# A nanobody against an AbiEi antitoxin domain protein

The surface covered by this nanobody consisted largely of loops, with some helix and strand, and mixed aromatic side chains with acidic ones. It belonged to a bacterial target, the transcriptional regulator AbiEi antitoxin N-terminal domain-containing protein. All structures and binding effects here were computed and would need confirming by experiment.

Target sequence: MKRFDILDLLVKQGNGYLCTSQALKHGVSKPTMAHYVRKRNMERVAHGVYLAEDAWPDTLYQLHLSNSRVIFSHETALMLHGLTEREPHTAYVTVCAGYNASHLRKQGVQVYQDNPNTYQVGIVNVKTFFGNTVLAYDMERTICDIIRSKKTMDIQVFRYAMREYMMNTHKNLLQLAKYARLFHIEPMVRLYTEVLL

Starting nanobody: QVQLQESGGGLVQPGGSLRLSCAASGFTFRKYANSWVRQAPGEGREWVSDIMSRDGSPFYADSVKGRFTIARDNVKNTLYLLMDSLKSDDTAVYYCARPLSQYFSHGVSAQHWGQGTQVTVSS

Folding the sequences together gives this model.
């Protein structure tokens, strides 16, 4: 049962979640892991990811745990930053160009791809509604992302996000301008920051 | 393994009724939202109804509101769609789905899908 004490600690530290890879790093074998999961009546929620019987599922966190190269973006990042009226019907993510995202698309995830040069720009830790930490782009990068994707976005979602951002007391217009230069969209960003609102 | 399996489709006359069932396994059913989504021949998917995970609150597309009822049995892990006053426009394959959204979805994307059951409304 000393191996169970380690797993109990990992579950507590993981807010009800347990990953096979983390258990292996702590010297717990796969057979012991399987026994623990049965004994604790844990739910397998993704490959190598288990949820405690008394914990509620957090599907954004499950995506984060099982997809280390995924950054929440666009509509999902808007929600995580409080820049949308309602929860999007699926998860919106960005991956680096060349990453095979077919498994995400099969799950209904909306996938954007970005250049290796810009993929990592503006990544921050954000809390989900359930208090779990995931990776998302910051507000300013998210604004740039939705401007770059405007043609494919719901116009009401886009307009609400732009208005809420410009009214946000934590907005950083210098950082926004920096990202606008990086993405070569300075005239578009200037339009929304100087004229529209 | 998450599995969703629909049943109860069939041929029915306009104005008739059907009850669709979706047997769920491989997850703690009551903890997740569930949806019905339909697809008519040659068309895209259309959201029909959601039921919320916590309190069982139902939501309906305008096209079915007042005619369809979503329900679930957390003991049997079964989702239902009770369809009354069926119209020819209701002809479609009906899918049971578990959306990524945990509160409500109103969309046609889902993490897990059933195989579908055919509903045909014709005289």
């Amino acid at each position: 049962m000393k191996r169970f004490d380690i797993l109990d600690l990992l579950v507590k530290q993981g807010n009800g979640y347990l990953c096979t890879s983390q258990a292996l790093k702590h010297g717990v074998s796969k057979p012991t892991m399987a026994h623990y999961v049965r004994k604790r009546n844990m739910e397998r929620v993704a490959h190598g990811v288990y949820l405690a019987e008394d914990a509620w599922p957090d599907t954004l966190y499950q995506l984060h745990l099982s997809n280390s190269r995924v950054i929440f973006s666009h509509e999902t990042a808007l929600m995580l930053h409080g820049l949308t009226e309602r929860e999007p019907h699926t998860a919106y993510v960005t991956v680096c160009a060349g990453y095979n995202a077919s498994h995400l698309r099969k799950q209904g995830v909306q996938v954007y791809q970005d250049n290796p040069n810009t993929y990592q720009v503006g990544i921050v830790n954000v809390k989900t509604f359930f208090g779990n930490t995931v990776l998302a782009y910051d507000m300013e990068r998210t604004i740039c992302d939705i401007i770059r994707s405007k043609k494919t976005m719901d116009i009401q979602v886009f307009r609400y996000a732009m208005r809420e951002y410009m009214m946000n007391t934590h907005k950083n217009l210098l950082q926004l301008a920096k990202y606008a230069r990086l993405f070569h969209i300075e005239p578009m960003v200037r339009l929304y920051t100087e004229v529209l609102l | 393994q998450v599995q969703l399996q629909e049943s109860g489709g069939g041929l029915v006359q306009p104005g008739g009724s059907l009850r669709l069932s979706c047997a769920a396994s491989g997850f703690t059913f009551r903890k997740y939202a569930n949806s019905w989504v339909r697809q008519a021949p040659g068309e895209g998917r259309e959201w029909v109804s959601d039921i919320m995970s916590r309190d069982g609150s139902p939501f309906y597309a305008d096209s079915v509101k007042g005619r369809f009822t979503i329900a679930r049995d957390n003991v049997k892990n079964t989702l239902y769609l009770l369809m009354d006053s069926l119209k020819s426009d209701d002809t479609a394959v009906y899918y049971c789905a578990r959306p990524l959204s945990q509160y409500f979805s109103h969309g046609v994307s889902a993490q897990h899908w059933g195989q579908g059951t055919q509903v045909t409304v014709s005289s």

Each trial mutated the running best, initially this starting binder. Numbering is sequential along each chain and follows no antibody scheme.

## CDR1 and the central CDR3 contacts

Trial 1 made K31V/G107T. Binder Lys31 had hydrogen-bonded to the backbone of target Glu53 and Ala55 and rested against Trp56 and Pro57, while binder Gly107 grazed target His89. Under this variant, interaction was predicted to be strongly disfavoured. No reliable binding mode emerged. Valine cannot make lysine's side-chain hydrogen bonds, but either mutation could have been responsible.

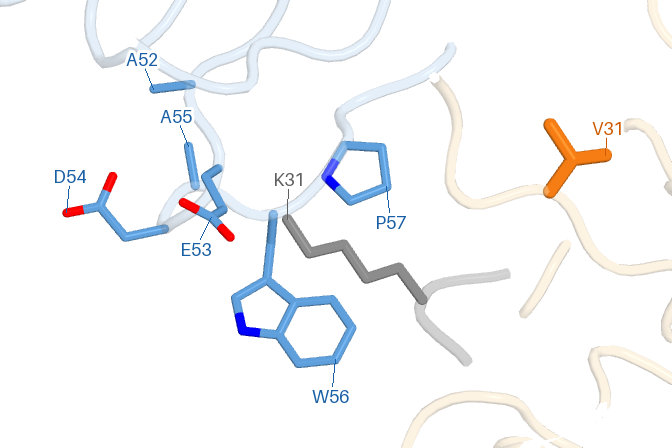
K31V laid onto the earlier pose near target Glu53, Ala55, Trp56 and Pro57, with the old side chain gray, the new one orange and target residues blue. Here and below, any dashes link polar atoms that lie close in one sampled model; a bond that most other predictions lack is treated as absent in the text.

Trial 2 made T28L/L100W. Binder Thr28 had hydrogen-bonded to target Glu43; binder Leu100 lay against target Leu63, Thr90 and Ala91, its backbone bonded to Thr59. The pair enhanced predicted affinity and was carried forward. Trp100 kept those contacts, added packing against target Thr59 and Val109, and hydrogen-bonded to Thr90 and the Gln107 backbone. Leu28 made no lasting contact, and target Glu43 gained a salt bridge with binder Lys31, while binder Gln111 lost contacts with target Gln107. The large indole plausibly filled its site better, though neither mutation was tested alone.

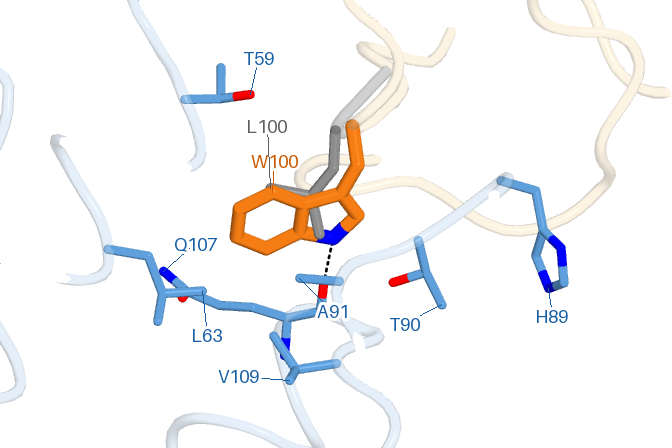
L100W among target Thr59, Leu63, Thr90, Gln107 and Val109.

Trial 3 made S53Y/Y103H. Binder Ser53 had brushed target Trp56, and binder Tyr103 lay against target Glu87, Phe129 and Phe130. Relative to the running best, the pair weakened the modelled association. Tyr53 packed against target Trp56, but His103 kept only the Phe129 packing and a backbone hydrogen bond to Glu87. The smaller, more polar ring may have covered the target's phenylalanines less well.

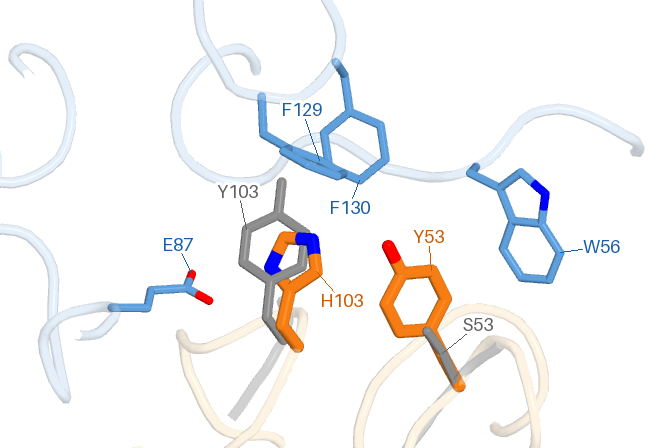
S53Y and Y103H with target Trp56, Glu87, Phe129 and Phe130.

## Around target Glu43 and the base of CDR3

Trial 4 made Y32F. Binder Tyr32 had hydrogen-bonded to target Glu43 and nestled against it, Pro57 and Thr59. Compared with the running best, the variant's computed binding was judged far worse. It could not be placed with confidence. Since only a hydroxyl was removed, its bond to the carboxylate probably anchored this part of the interface.

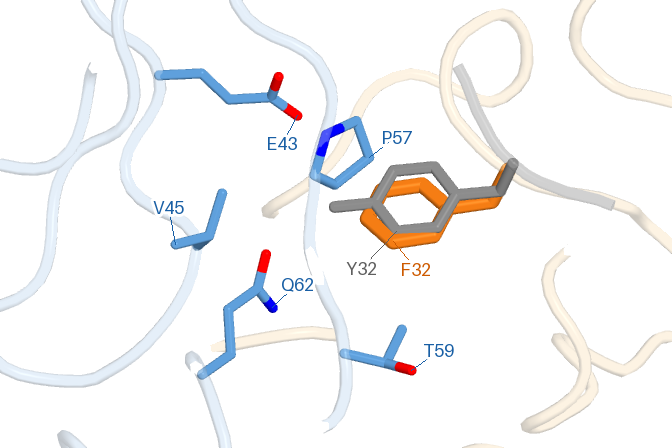
Y32F beside target Glu43, Pro57 and Thr59.

Trial 5 made A110V, where the binder's alanine had only skimmed target Gln107 and Gly108. With this mutation, interaction was expected to be heavily disfavoured. No dependable pose was found. Such light contacts did not explain the loss, though a branched side chain may have disturbed the shape of CDR3.

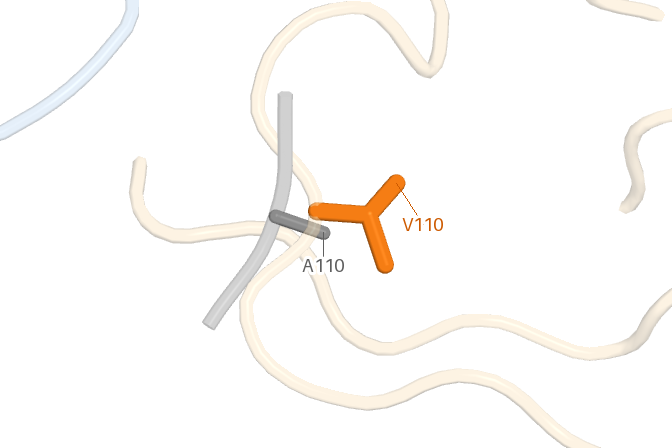
A110V, with no target residue close enough to draw.

Trial 6 made R98K, at a binder arginine in marginal contact with target Glu43. The substitution sharply reduced predicted affinity and left the binding mode uncertain. Positive charge alone was apparently insufficient; arginine's broad guanidinium group may have supported the loop in a way lysine could not.

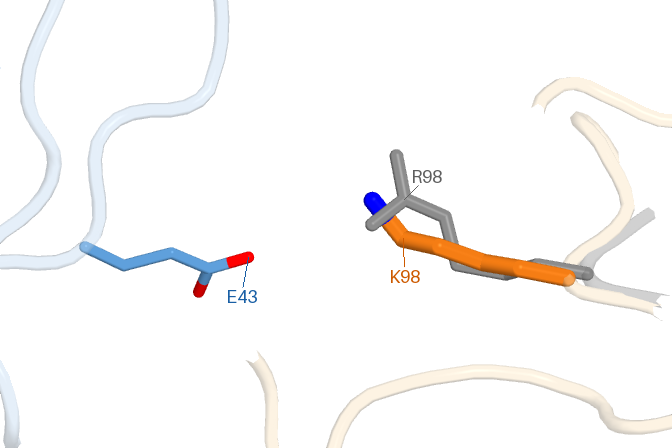
R98K near target Glu43.

## The target's aromatic residues and the CDR1 edge

Trial 7 made Y103F, at the binder ring lying against target Glu87, Phe129 and Phe130. Relative to the running best, it strengthened the predicted association and was kept. Phe103 packed against the same residues. A full-sized ring without a polar group probably suited this patch, since burying an unpartnered hydroxyl costs its hydrogen bonds to water.

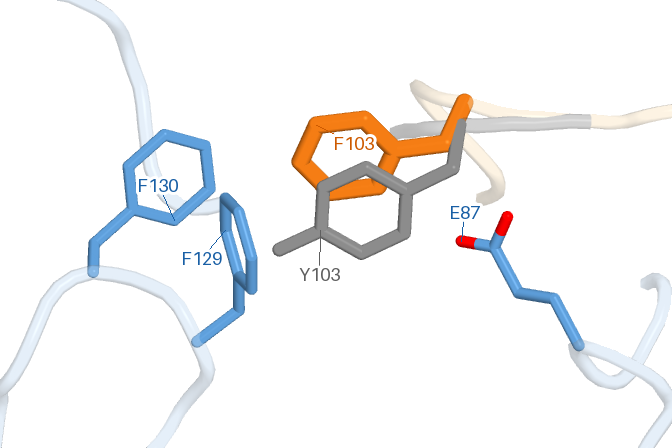
Y103F with target Glu87, Phe129 and Phe130.

Trial 8 made Y32F/F103Q, altering both that ring and the binder tyrosine bonded to target Glu43. Against the running best, its modelled binding was judged much worse. No convincing complex formed. Y32F had been very costly alone, so the glutamine's share could not be assessed.

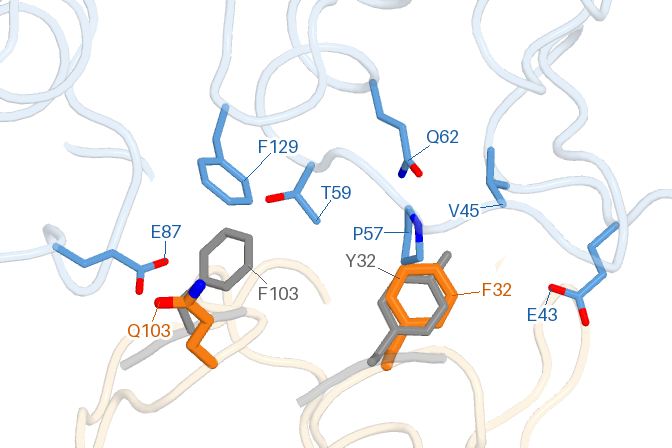
Y32F and F103Q with target Glu43, Pro57, Thr59, Glu87 and Phe129.

Trial 9 made G26E, where the binder's glycine had just reached target Glu43. Under this variant, interaction was predicted to be disfavoured. Glu26 remained in equally faint contact. Repulsion between the carboxylates was one possible cause, and loss of glycine's backbone freedom another.

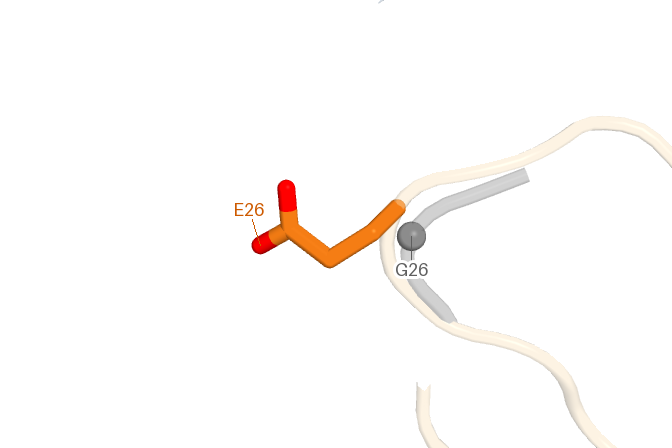
G26E, with no target residue near enough to show.

Trial 10 made R54I/P58T. Binder Arg54 had leaned on target Trp56, while binder Pro58 had no persistent target contact. The pair enhanced computed affinity and joined the running best. Ile54 reached both target Trp56 and Phe130, and Thr58 stayed out of contact. A compact hydrophobic group plausibly suited these rings better than a charged one, although an indirect effect of Thr58 remained possible.

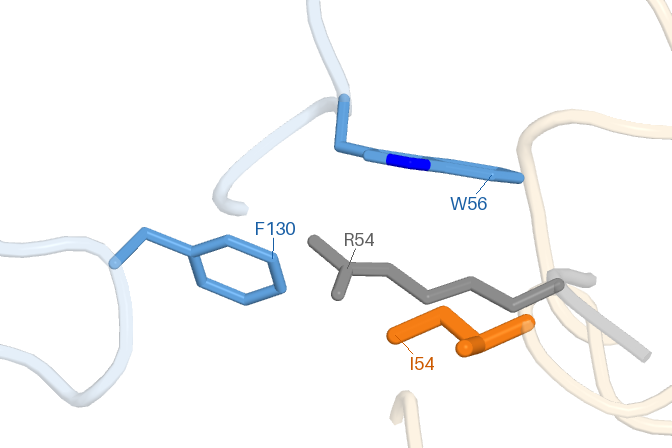
R54I beside target Trp56 and Phe130.

## Around target Glu87 and Thr59

Trial 11 made G26Q/S101T. Binder Gly26 had grazed target Glu43; binder Ser101 sat against target Glu87 and hydrogen-bonded to the His89 backbone. Relative to the running best, the pair greatly weakened the predicted association. Gln26 stayed peripheral, and Thr101 touched both of serine's partners but lacked the hydrogen bond. Binder Trp100 and Phe104 lost packing against target Gln107 and Arg86, respectively. The added methyl may have nudged CDR3, though replacing Gly26 had also hurt on its own.

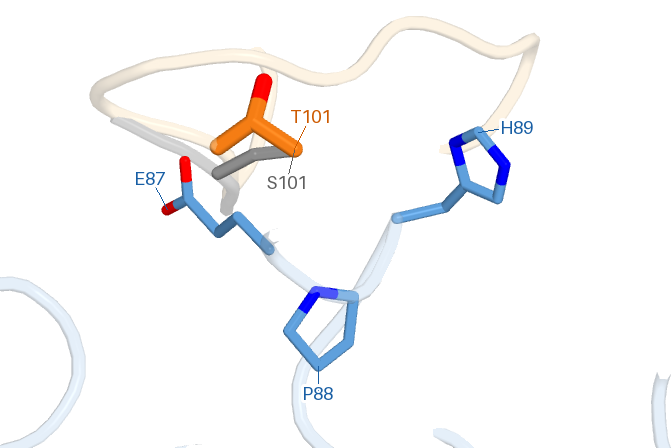
S101T beside target Glu87, Pro88 and His89.

Trial 12 made W100G/Q102L. Binder Trp100 had occupied the site around target Leu63 and Val109, while binder Gln102 hydrogen-bonded to target Pro57, Thr59 and Glu87. Computed binding was judged far worse than that of the running best. The nanobody adopted a different pose, with Gly100 disengaged and Leu102 against target Thr59, Leu63 and Gln107. Losing both the indole and the amide probably removed much of what positioned CDR3.

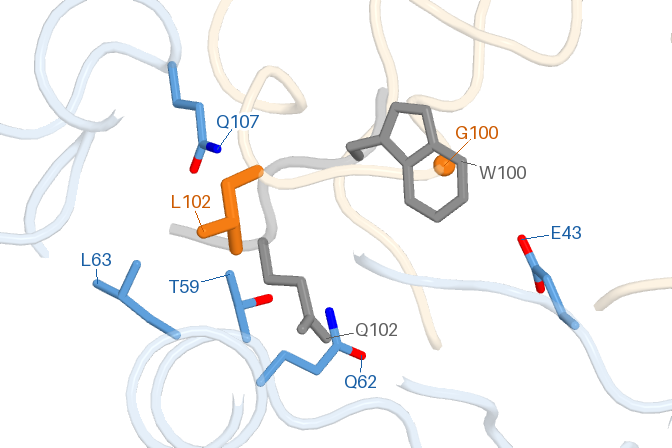
W100G and Q102L near target Thr59, Leu63 and Gln107, with the old binder laid onto the new pose.

Trial 13 made Y32A/A110K. Binder Tyr32 had engaged target Glu43, Pro57 and Thr59, and binder Ala110 had skimmed target Gln107 and Gly108. With these mutations, interaction was expected to be strongly disfavoured. No trustworthy pose resulted. Both positions had already resisted milder changes, so either could have accounted for it.

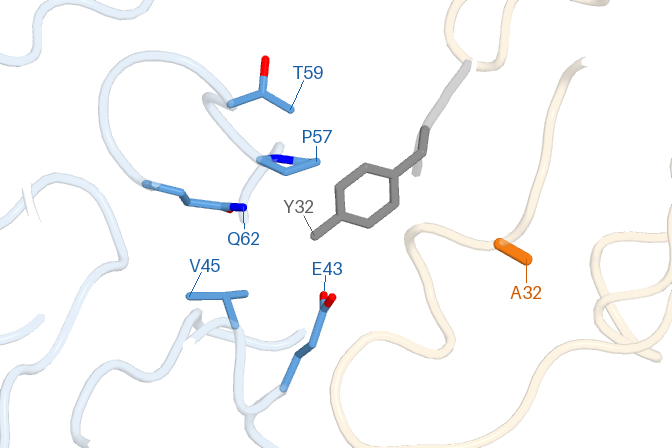
Y32A laid onto the earlier pose, near target Glu43, Pro57 and Thr59.

Trial 14 made I54V/F104I. Binder Ile54 had touched target Trp56 and Phe130, and binder Phe104 lay against target Arg86. The substitutions reduced predicted affinity. Val54 scarcely reached Trp56, and Ile104 kept a backbone bond to target Glu87 but lost Arg86. Both smaller side chains probably gave up useful packing.

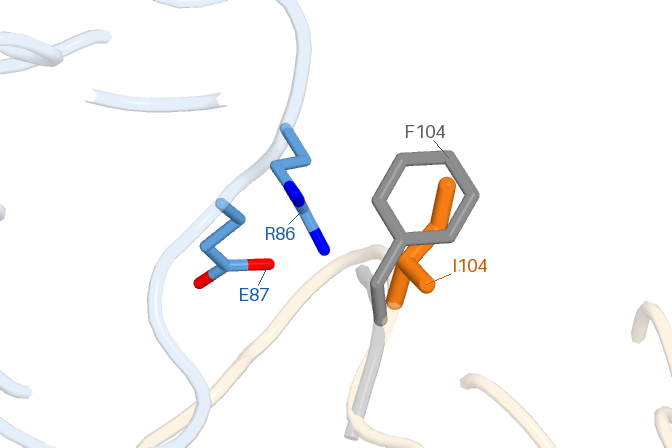
F104I beside target Arg86 and Glu87.

## The rim of the interface

Trial 15 made F29L, at a binder residue with no stable target contact. Relative to the running best, it left the modelled association essentially unaltered and was not adopted. Leu29 also stayed off the target, and presumably served as an adequate hydrophobic replacement.

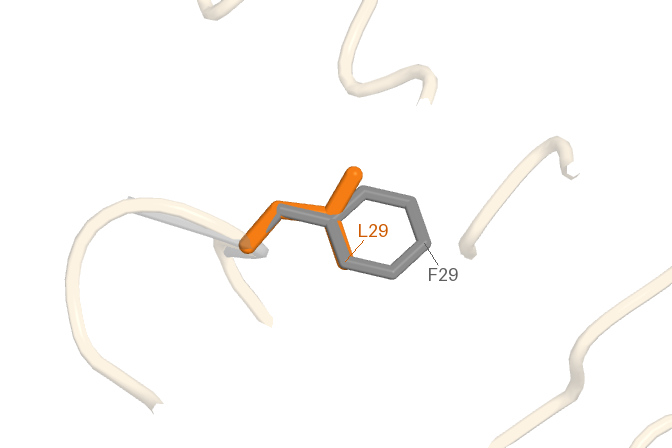
F29L, with no target residue within drawing range.

Trial 16 made Q111N, shortening a binder side chain that lightly touched target Gln107. Against the running best, its predicted binding was judged far worse. Asn111 still grazed Gln107, but binder Ser109 gained hydrogen bonds to target Thr90 and Gly108, and binder Phe104 lost target Arg86. This suggested a shifted loop, without clearly explaining so large a loss.

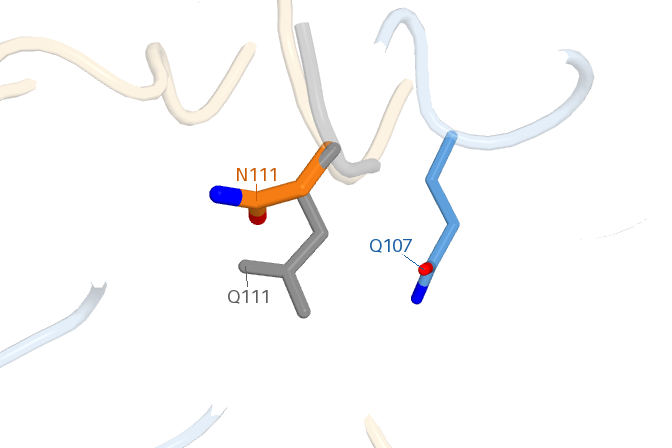
Q111N near target Gln107.

Trial 17 made F27L/F103L. Binder Phe27 had brushed target Glu43, and binder Phe103 covered target Glu87, Phe129 and Phe130. Under this variant, interaction was predicted to be greatly disfavoured. Its placement was unresolved. Leucine may have been a poor substitute for the flat ring at 103, or F27L may have unsettled CDR1.

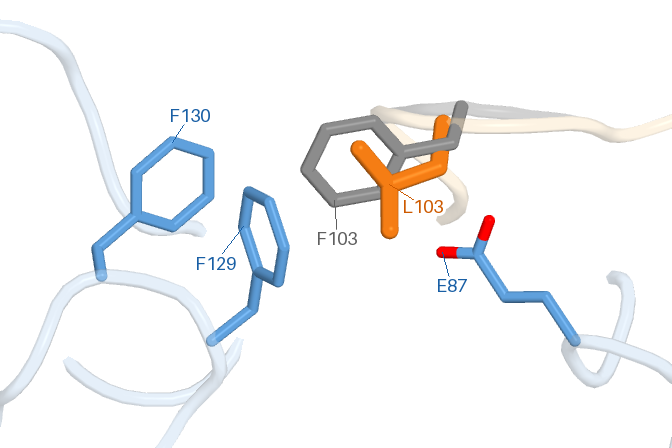
F103L with target Glu87, Phe129 and Phe130.

Trial 18 made S53V, where the binder's serine had just met target Trp56. The substitution reduced computed affinity. Val53 packed against Trp56 and binder Ser101 gained contacts, but binder Ile54 lost target Phe130, binder Trp100 lost packing against target Gln107, and binder Gln102 lost its bond to the target Thr59 backbone. Extra bulk here seemed to buy local contact at the expense of fit elsewhere.

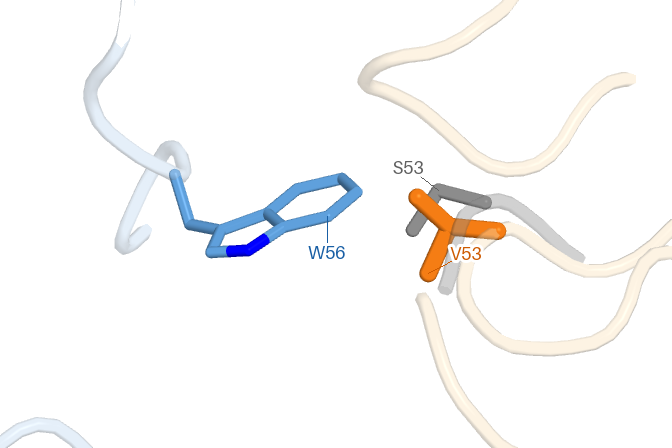
S53V beside target Trp56.

## The interface as a whole

The best design came from trial 10 and carried T28L/R54I/P58T/L100W/Y103F. It had a confidently modelled interface and was predicted to bind far better than the start.

Final sequence: QVQLQESGGGLVQPGGSLRLSCAASGFLFRKYANSWVRQAPGEGREWVSDIMSIDGSTFYADSVKGRFTIARDNVKNTLYLLMDSLKSDDTAVYYCARPWSQFFSHGVSAQHWGQGTQVTVSS

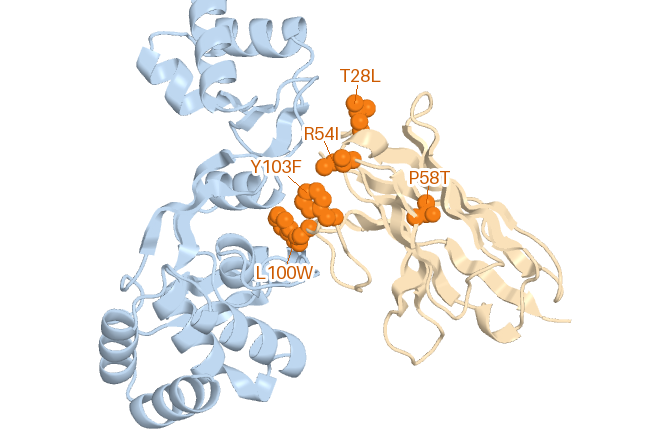
The final complex, with the target pale blue, the binder pale orange and side chains differing from the start as orange spheres.

The predictions favoured hydrophobic binder side chains at three sites: tryptophan at 100 against target Leu63, Thr90 and Val109; phenylalanine at 103 against target Phe129 and Phe130; and isoleucine at 54 against target Trp56 and Phe130. Only the gain at 103 was isolated by a single mutation.

They also favoured keeping the surrounding polar contacts, most clearly binder Tyr32's hydroxyl on target Glu43. Paired mutations gave weaker support for binder Lys31, Ser101 and Gln102, which all hydrogen-bonded to the target's backbone, and for binder Phe104 against target Arg86.

The changes to avoid in the binder were extra bulk at 53 or 110, a smaller or more polar residue at 103, and replacement of Gly26, Arg98 or Gln111. At the last two, even conservative mutations were predicted to cost a great deal, although the original residues hardly touched the target.